# Designing a nanobody against a Fido domain protein

The target is a Fido domain-containing protein from Vibrionaceae.

Target sequence: MITLSLDDVINIHDEILTTERGSQGYYGNDRLGGALGRIETNVLYGGMDDLFEVAALYIEAISKGHCFVDANKRTALTAASTFLELHDVTLKTEKNLAYVVESFVKNEINSNDLADILREMSIY

Starting nanobody, numbered sequentially along its chain: QVQLVESGGGSVQAGGSLRLSCAASGSIFGIRAMGWYRQAPGKQRELVAAIAGFNITGYADFVKGRFTISRDNAKNTVYLQMNSLKPEDTAVYYCKANKLMTGGGYYVYDYWGQGTQVTVSS

Predicted structure:
Amino acid sequence: MITLSLDDVINIHDEILTTERGSQGYYGNDRLGGALGRIETNVLYGGMDDLFEVAALYIEAISKGHCFVDANKRTALTAASTFLELHDVTLKTEKNLAYVVESFVKNEINSNDLADILREMSIY
Amino acid sequence: QVQLVESGGGSVQAGGSLRLSCAASGSIFGIRAMGWYRQAPGKQRELVAAIAGFNITGYADFVKGRFTISRDNAKNTVYLQMNSLKPEDTAVYYCKANKLMTGGGYYVYDYWGQGTQVTVSS
Repeated sequence: MITLSLDDVINIHDEILTTERGSQGYYGNDRLGGALGRIETNVLYGGMDDLFEVAALYIEAISKGHCFVDANKRTALTAASTFLELHDVTLKTEKNLAYVVESFVKNEINSNDLADILREMSIY
Repeated sequence: QVQLVESGGGSVQAGGSLRLSCAASGSIFGIRAMGWYRQAPGKQRELVAAIAGFNITGYADFVKGRFTISRDNAKNTVYLQMNSLKPEDTAVYYCKANKLMTGGGYYVYDYWGQGTQVTVSS
């Protein structure tokens, strides 16, 4: 299973802001890097092999970590979509995905619910 | 219709290098991701490397920094630079592209190249 690096997530964020409104910036703390490292460890050594569970962990790490000045939820969704695309899974780009991520950030749904929704909204 | 043509395969000694090319032609608009897969005799086809949106690249663990995927959009070509080759890298290497079609729902079509043989001798 391919995993995303910190540089991958920062590049996604910065590209989003070249085409959308928002302030550039990464706060530079190790919180996101640490969360991405834990995802990698769980994939390599923890037996995590479900793509949609891993995609949900990227959304959690990016959207709830407050790692960027702006566009955290947009970056989180795009990172998850890109991760799935690297594994030959296409997440349908529908407007209700933004509401799903918002519900997750508000703790209205949990990580398992998010993984199930991503699975239902994907083509493979 | 998308056509993928691989080239650059061949035989090398262990420790050697090869550069694979995958030229895409036809109705290439809507291609989102491209990747390299390999299949050794008696084994399942496995992902080697992929390049997705935002030029984000990913590699299987077994490449360990030995392979680099890149894309030349002007030539509609994806490359796999393979360095420090090992006998276990011996396989047929396939290029894959997926194309998103939205004109009646969401559909993804997968296109495969014919494959190019890579043989690494000890």

All structures and binding effects here are computed estimates that only experiments could confirm.

## CDR2 and the target's helices

True or false: with aspartate in place of Gly53 and glycine in place of Tyr106, the binder holds the target less well than the starting design. True, it is predicted to bind less well, and no reliable pose emerges. Gly53 in CDR2 lies beside target Glu85, which may repel an aspartate. Glycine at 106 also removes the CDR3 ring that rests on target Lys92 and Ile123.

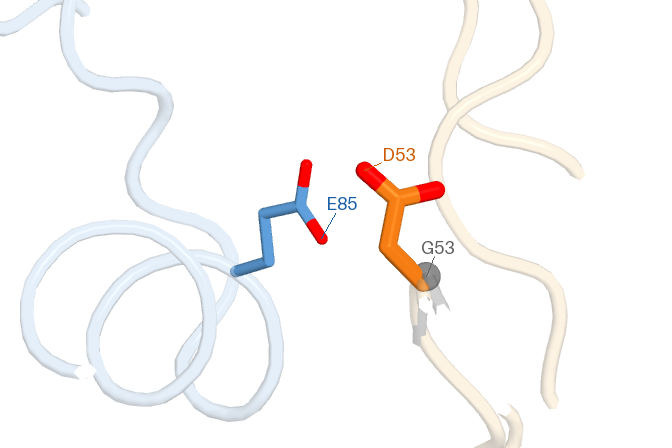
Aspartate in place of Gly53 near target Glu85, with the old side chain gray, the new one orange and target residues blue. In every panel, a dashed line is a polar contact in that particular model; the text goes by what most predictions agree on, which may be fewer bonds.

Do alanine in place of Gly53 and leucine in place of Ile56 bring about stronger binding than the running best, still the starting design? No, predicted binding weakens, and the pose is uncertain. Ile56 sits against target Asp8, Ile12 and Thr82. Leucine branches farther from the backbone and may fit there less well, though the alanine could also be responsible.

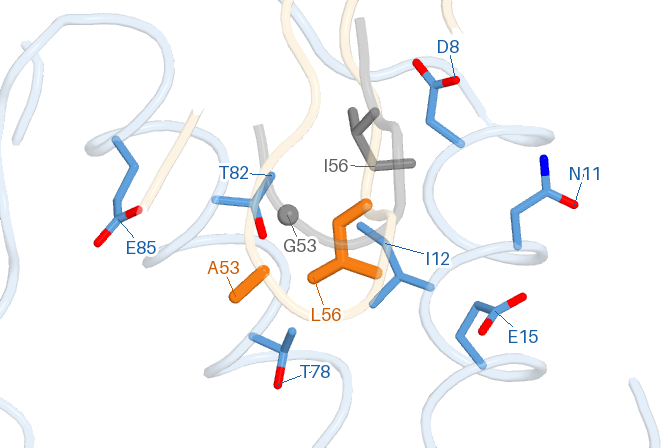
Leucine in place of Ile56 and alanine in place of Gly53, with target Asp8, Ile12, Thr82 and Glu85.

Is it beneficial, detrimental or neutral to put tyrosine in place of Arg32, serine in place of Phe54, arginine in place of Thr57 and aspartate in place of Tyr106? Detrimental, by prediction, with no dependable pose. The substitutions remove Arg32's salt bridge to target Glu85, Tyr106's ring, and Phe54's ring against target Ile12, Glu15 and Thr78. Losing so much aromatic surface plausibly hurts.

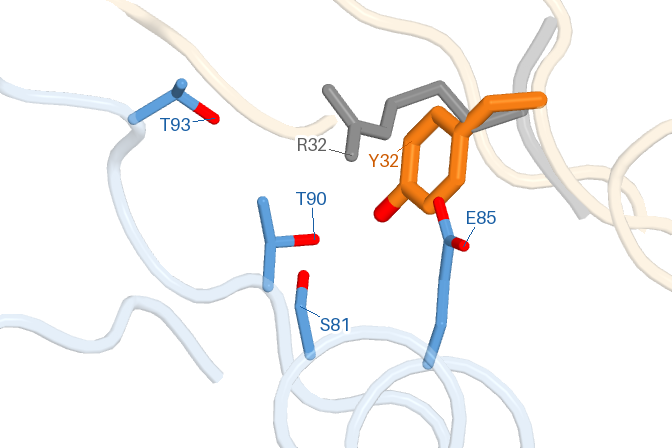
Tyrosine in place of Arg32, laid onto the earlier pose, near target Glu85 and Thr90.

Would leucine in place of Ala33 and valine in place of Ile56 make binding weaker or stronger? Stronger, the prediction says, and this becomes the running best. Position 33 in CDR1 shifts its contact from target Glu85 to Leu86. Val56 keeps target Asp8 and Thr82 and trades Ile12 for Leu86. Together they may shelter that hydrophobic leucine from water.

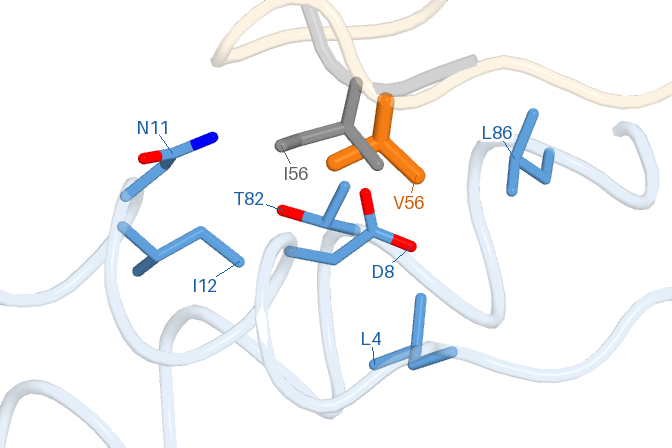
Valine in place of Ile56, with target Asp8, Ile12, Thr82 and Leu86.

## CDR3 and the neighbouring loops

Can you tell whether leucine in place of Tyr59 and glutamate in place of Tyr106 improve or worsen binding? Neither; the prediction looks neutral, so neither is kept. Position 59 only grazes target Ile2 either way. Glu106 exchanges packing on target Lys92 for hydrogen bonding to Thr93, perhaps an even trade, while the binder's Asp110 ends up near the like charge of target Asp88.

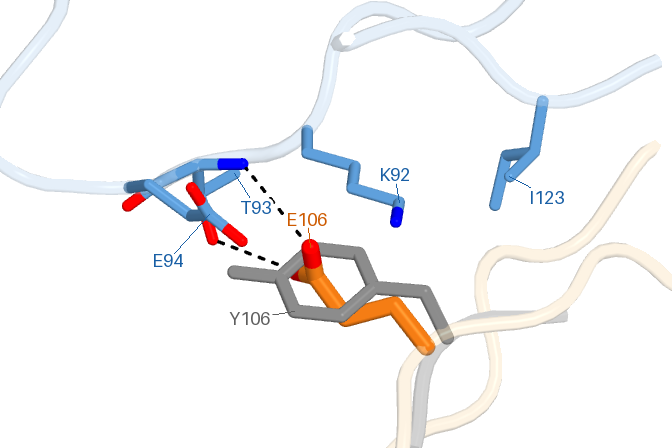
Glutamate in place of Tyr106, with target Lys92, Thr93, Glu94 and Ile123.

How is the favourability of binding affected by arginine in place of Ala52 and tryptophan in place of Val108? It drops sharply in the prediction, leaving no credible pose. Ala52 nestles against target Glu85 and Leu86, and Val108 against Ile123. Both replacements are far larger, so crowding is a likely cause.

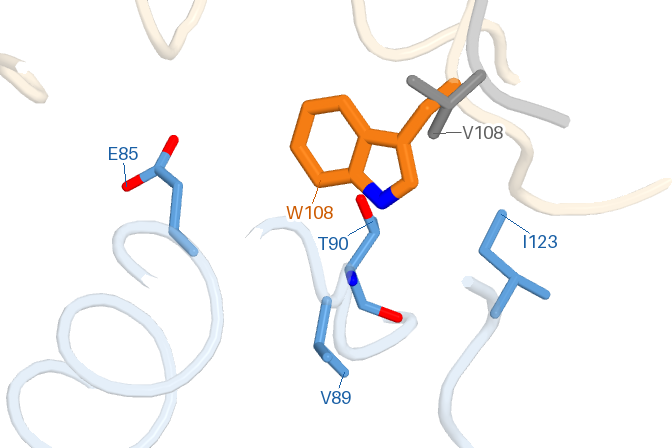
Tryptophan in place of Val108, laid onto the earlier pose, near target Thr90 and Ile123.

True or false: with methionine in place of Thr57 and arginine in place of Tyr107, the binder falls behind the running best. False; it is predicted to bind about as well, and the running best stays. Old and new side chains merely brush the target, 57 at Leu86 and 107 at Ile123, which may explain the tolerance.

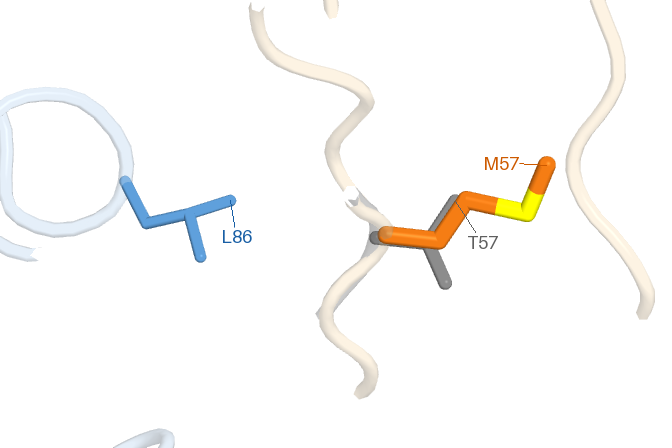
Methionine in place of Thr57, beside target Leu86.

Do histidine in place of Ala52 and arginine in place of Asn98 strengthen binding? No, modelled binding weakens. His52 hydrogen-bonds to target Glu85 and touches Thr82 but leaves Leu86. Arg98 bonds to the backbone of target Asp88, a residue Asn98 already engages. Meanwhile the binder's Val56 loses target Leu86 and its Leu100 loses Thr90, suggesting that the new polar contacts do not repay the lost packing.

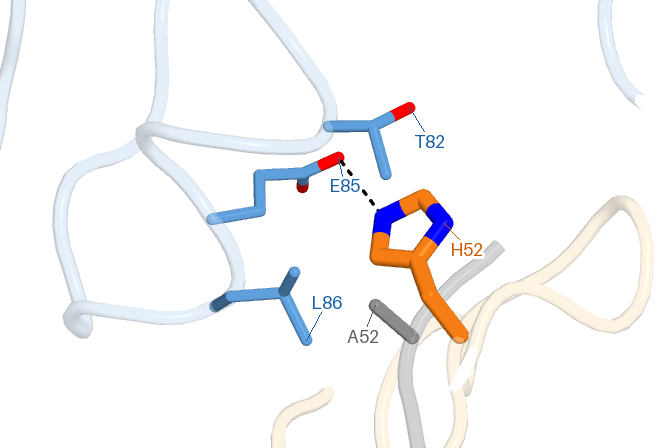
Histidine in place of Ala52, with target Thr82, Glu85 and Leu86.

Which word fits threonine in place of Arg32 with phenylalanine in place of Leu100: beneficial, detrimental or neutral? Neutral, as computed, so the pair is set aside. Thr32 largely gives up arginine's contacts with target Glu85 and Thr90, including a hydrogen bond to the latter. Phe100 keeps target Thr90 and adds Ile123, which may compensate.

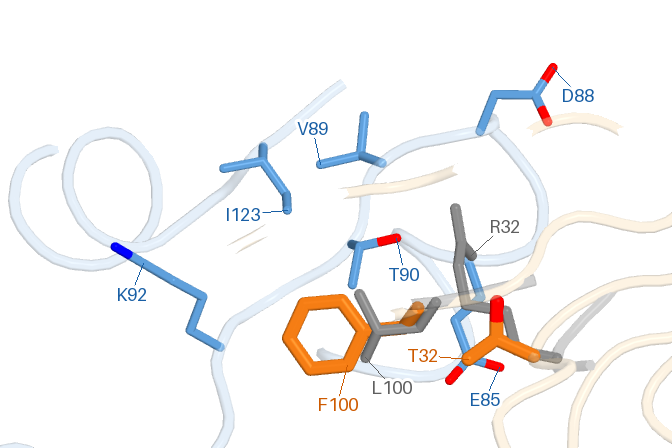
Threonine in place of Arg32 and phenylalanine in place of Leu100, with target Glu85, Thr90 and Ile123.

## Position 56 and its surroundings

Would threonine in place of Arg32 and isoleucine in place of Val56 bind weaker or stronger than the running best? Probably neither; the predictions are roughly equal, and nothing is carried forward. Thr32 only skims target Glu85, while Ile56 keeps Asp8 and Thr82 but misses Leu86. Arg32 appears dispensable, and either branched residue seems acceptable at 56.

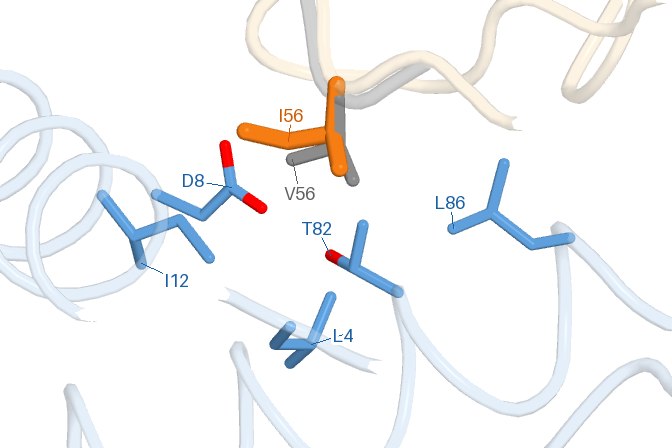
Isoleucine in place of Val56, with target Asp8, Thr82 and Leu86.

Do tyrosine in place of Leu33 and leucine in place of Gly58 improve or worsen binding? They are predicted to worsen it greatly, and the pose cannot be trusted. Leu33 rests on target Leu86, and Gly58 lies at the edge of Ile2 and Leu86. Added bulk at either position could push the surfaces apart.

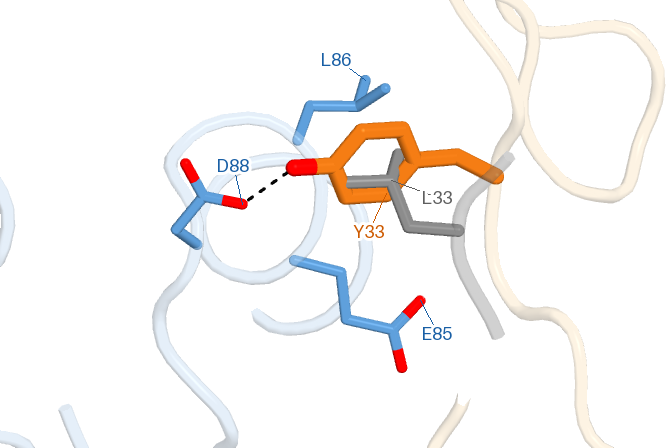
Tyrosine in place of Leu33, with target Glu85, Leu86 and Asp88.

What happens to the favourability of binding with lysine in place of Val56 and aspartate in place of Tyr106? The computed favourability falls steeply, with no convincing pose. Although target Asp8 is nearby, Val56 also contacts Thr82 and Leu86, where burying a charge may be costly. Aspartate additionally removes the ring lying against target Lys92.

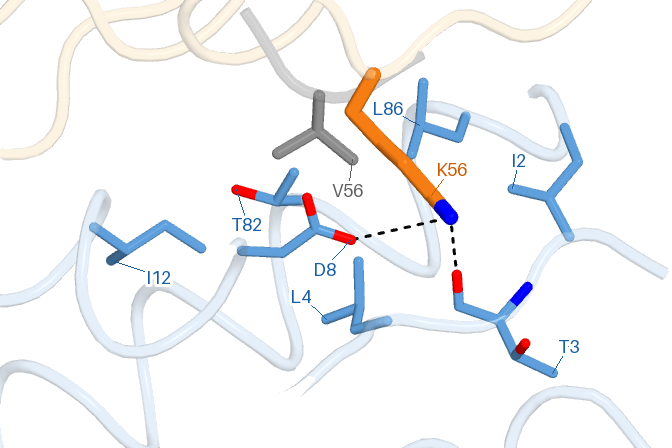
Lysine in place of Val56, with target Asp8, Ile12, Thr82 and Leu86.

True or false: binding suffers with valine in place of Ala50, phenylalanine in place of Val56, and aspartate in place of both Tyr59 and Val108. True, predicted binding is far poorer and the pose unresolved. Ala50 and Tyr59 hardly reach the target, so suspicion falls on an oversized ring at 56 or a charge at 108 facing target Ile123.

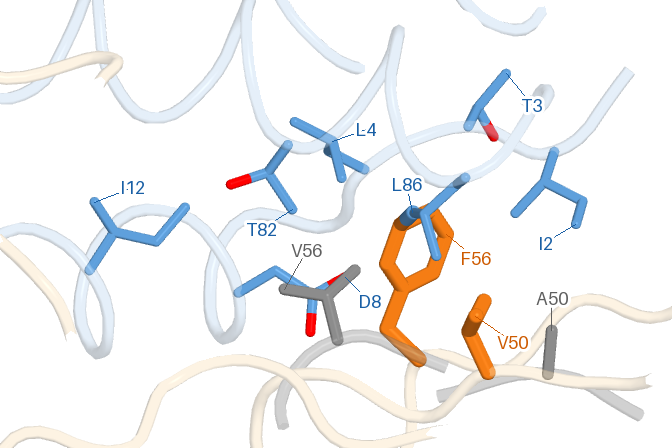
Phenylalanine in place of Val56 and valine in place of Ala50, with target Ile2, Asp8, Thr82 and Leu86.

Do histidine in place of Ala52 and asparagine in place of Val56 give stronger binding? No, it is expected to be much weaker, and no firm pose is found. Both original side chains touch target Leu86, which polar replacements probably suit poorly. His52 fares less badly alongside Arg98, hinting that Asn56 adds to the damage.

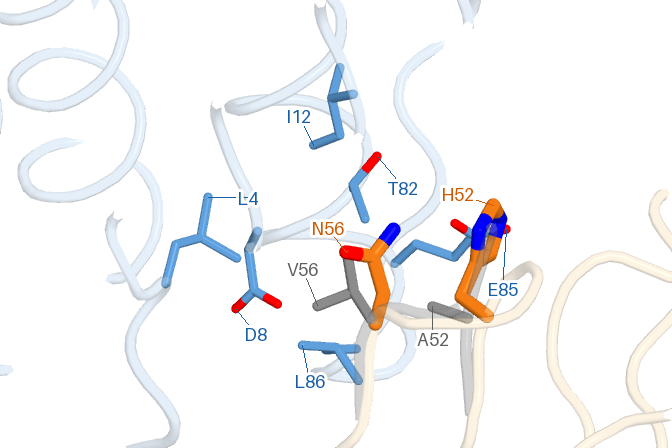
Asparagine in place of Val56 and histidine in place of Ala52, laid onto the earlier pose, near target Thr82, Glu85 and Leu86.

Are valine in place of Gly58, isoleucine in place of Leu100, phenylalanine in place of Tyr106 and methionine in place of Val108 beneficial, detrimental or neutral together? Strongly detrimental in the prediction, with no settled pose. The CDR3 substitutions are fairly conservative, and the old contacts with target Thr90, Lys92 and Ile123 do not explain the drop. Position 58 may need glycine's small size or flexibility.

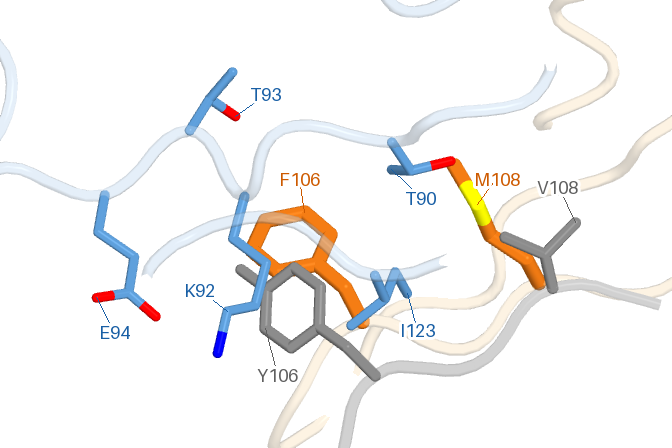
Phenylalanine in place of Tyr106 and methionine in place of Val108, laid onto the earlier pose, near target Thr90, Lys92 and Ile123.

## The target's stretch from Glu85 to Thr93

Would lysine in place of Ala50 and serine in place of Gly53 bind weaker or stronger? Stronger, by prediction, making this the new running best. Both CDR2 positions previously make only glancing contact. Lys50 now hydrogen-bonds to the backbone of target Leu86 and forms a salt bridge with Asp88, while the binder's Lys96 loses its own. Ser53 bonds to target Glu85 through backbone and side chain. Hydrogen-bond donors plausibly suit this acidic patch.

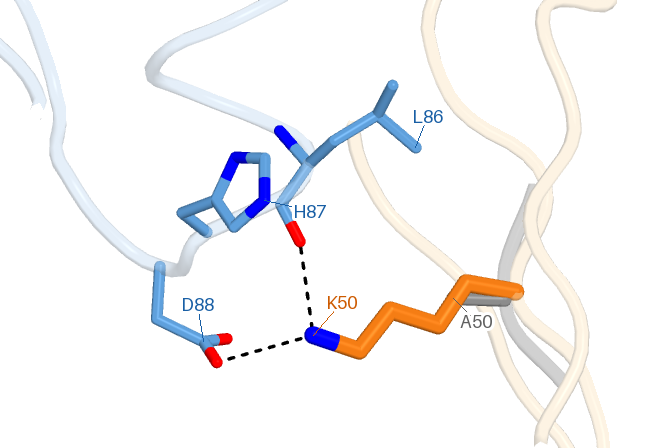
Lysine in place of Ala50, with target Leu86, His87 and Asp88.

Can you tell whether threonine in place of Arg32, glycine in place of Asn55, tyrosine in place of Leu100 and histidine in place of Tyr106 improve or worsen binding? They improve predicted binding and are all kept. Tyr100 retains target Thr90 and reaches Thr93, hydrogen-bonding to its backbone. His106 keeps target Lys92 and trades Glu94 for Ile123. Thr32 still touches target Glu85, and position 55 has no steady contact either way. Elsewhere, the binder's Leu33 backbone bonds to target Glu85 and its Asn98 to Asp88, while Lys50 loses its salt bridge. Tyrosine's longer, polar reach may help, but no substitution is tested alone.

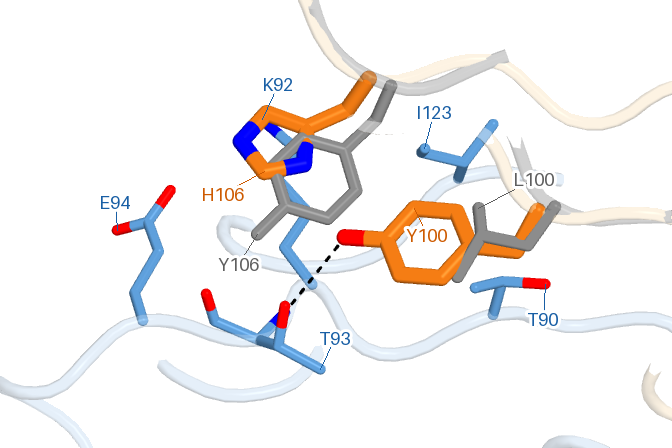
Histidine in place of Tyr106 and tyrosine in place of Leu100, with target Thr90, Lys92, Thr93 and Ile123.

## The interface as a whole

This last variant is the best overall, with a confident pose and far better predicted binding than the starting design.

Final sequence: QVQLVESGGGSVQAGGSLRLSCAASGSIFGITLMGWYRQAPGKQRELVAKIASFGVTGYADFVKGRFTISRDNAKNTVYLQMNSLKPEDTAVYYCKANKYMTGGGHYVYDYWGQGTQVTVSS

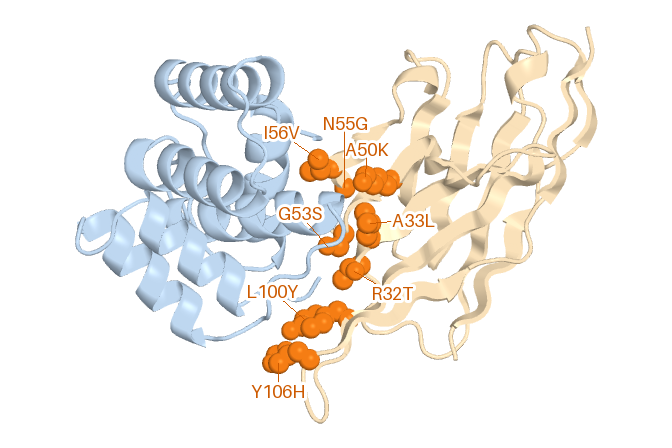
The final complex, with the target pale blue, the binder pale orange and side chains that differ from the start as orange spheres.

The predictions favor compact, nonpolar side chains around target Leu86: leucine at binder position 33, alanine at 52, and valine or isoleucine at 56. Beside them, Phe54 covers target Ile12, Glu15, Ile16 and Thr78.

They also favor donors along the acidic patch, with Ser53 at target Glu85, Lys96 and Asn98 at Asp88, and Lys50 at the Leu86 backbone. Farther along CDR3, Tyr100 spans target Thr90 and Thr93, His106 meets Lys92 and Ile123, and Val108 rests on Thr90 and Ile123. Binder positions 32, 57, 59 and 107 appear more forgiving.

Because every trial combines substitutions, the cautions are inferences. The predictions favor avoiding large residues at 52, aromatic or polar ones at 56, acid at 53, bulk or charge at 108, and replacements for Gly58.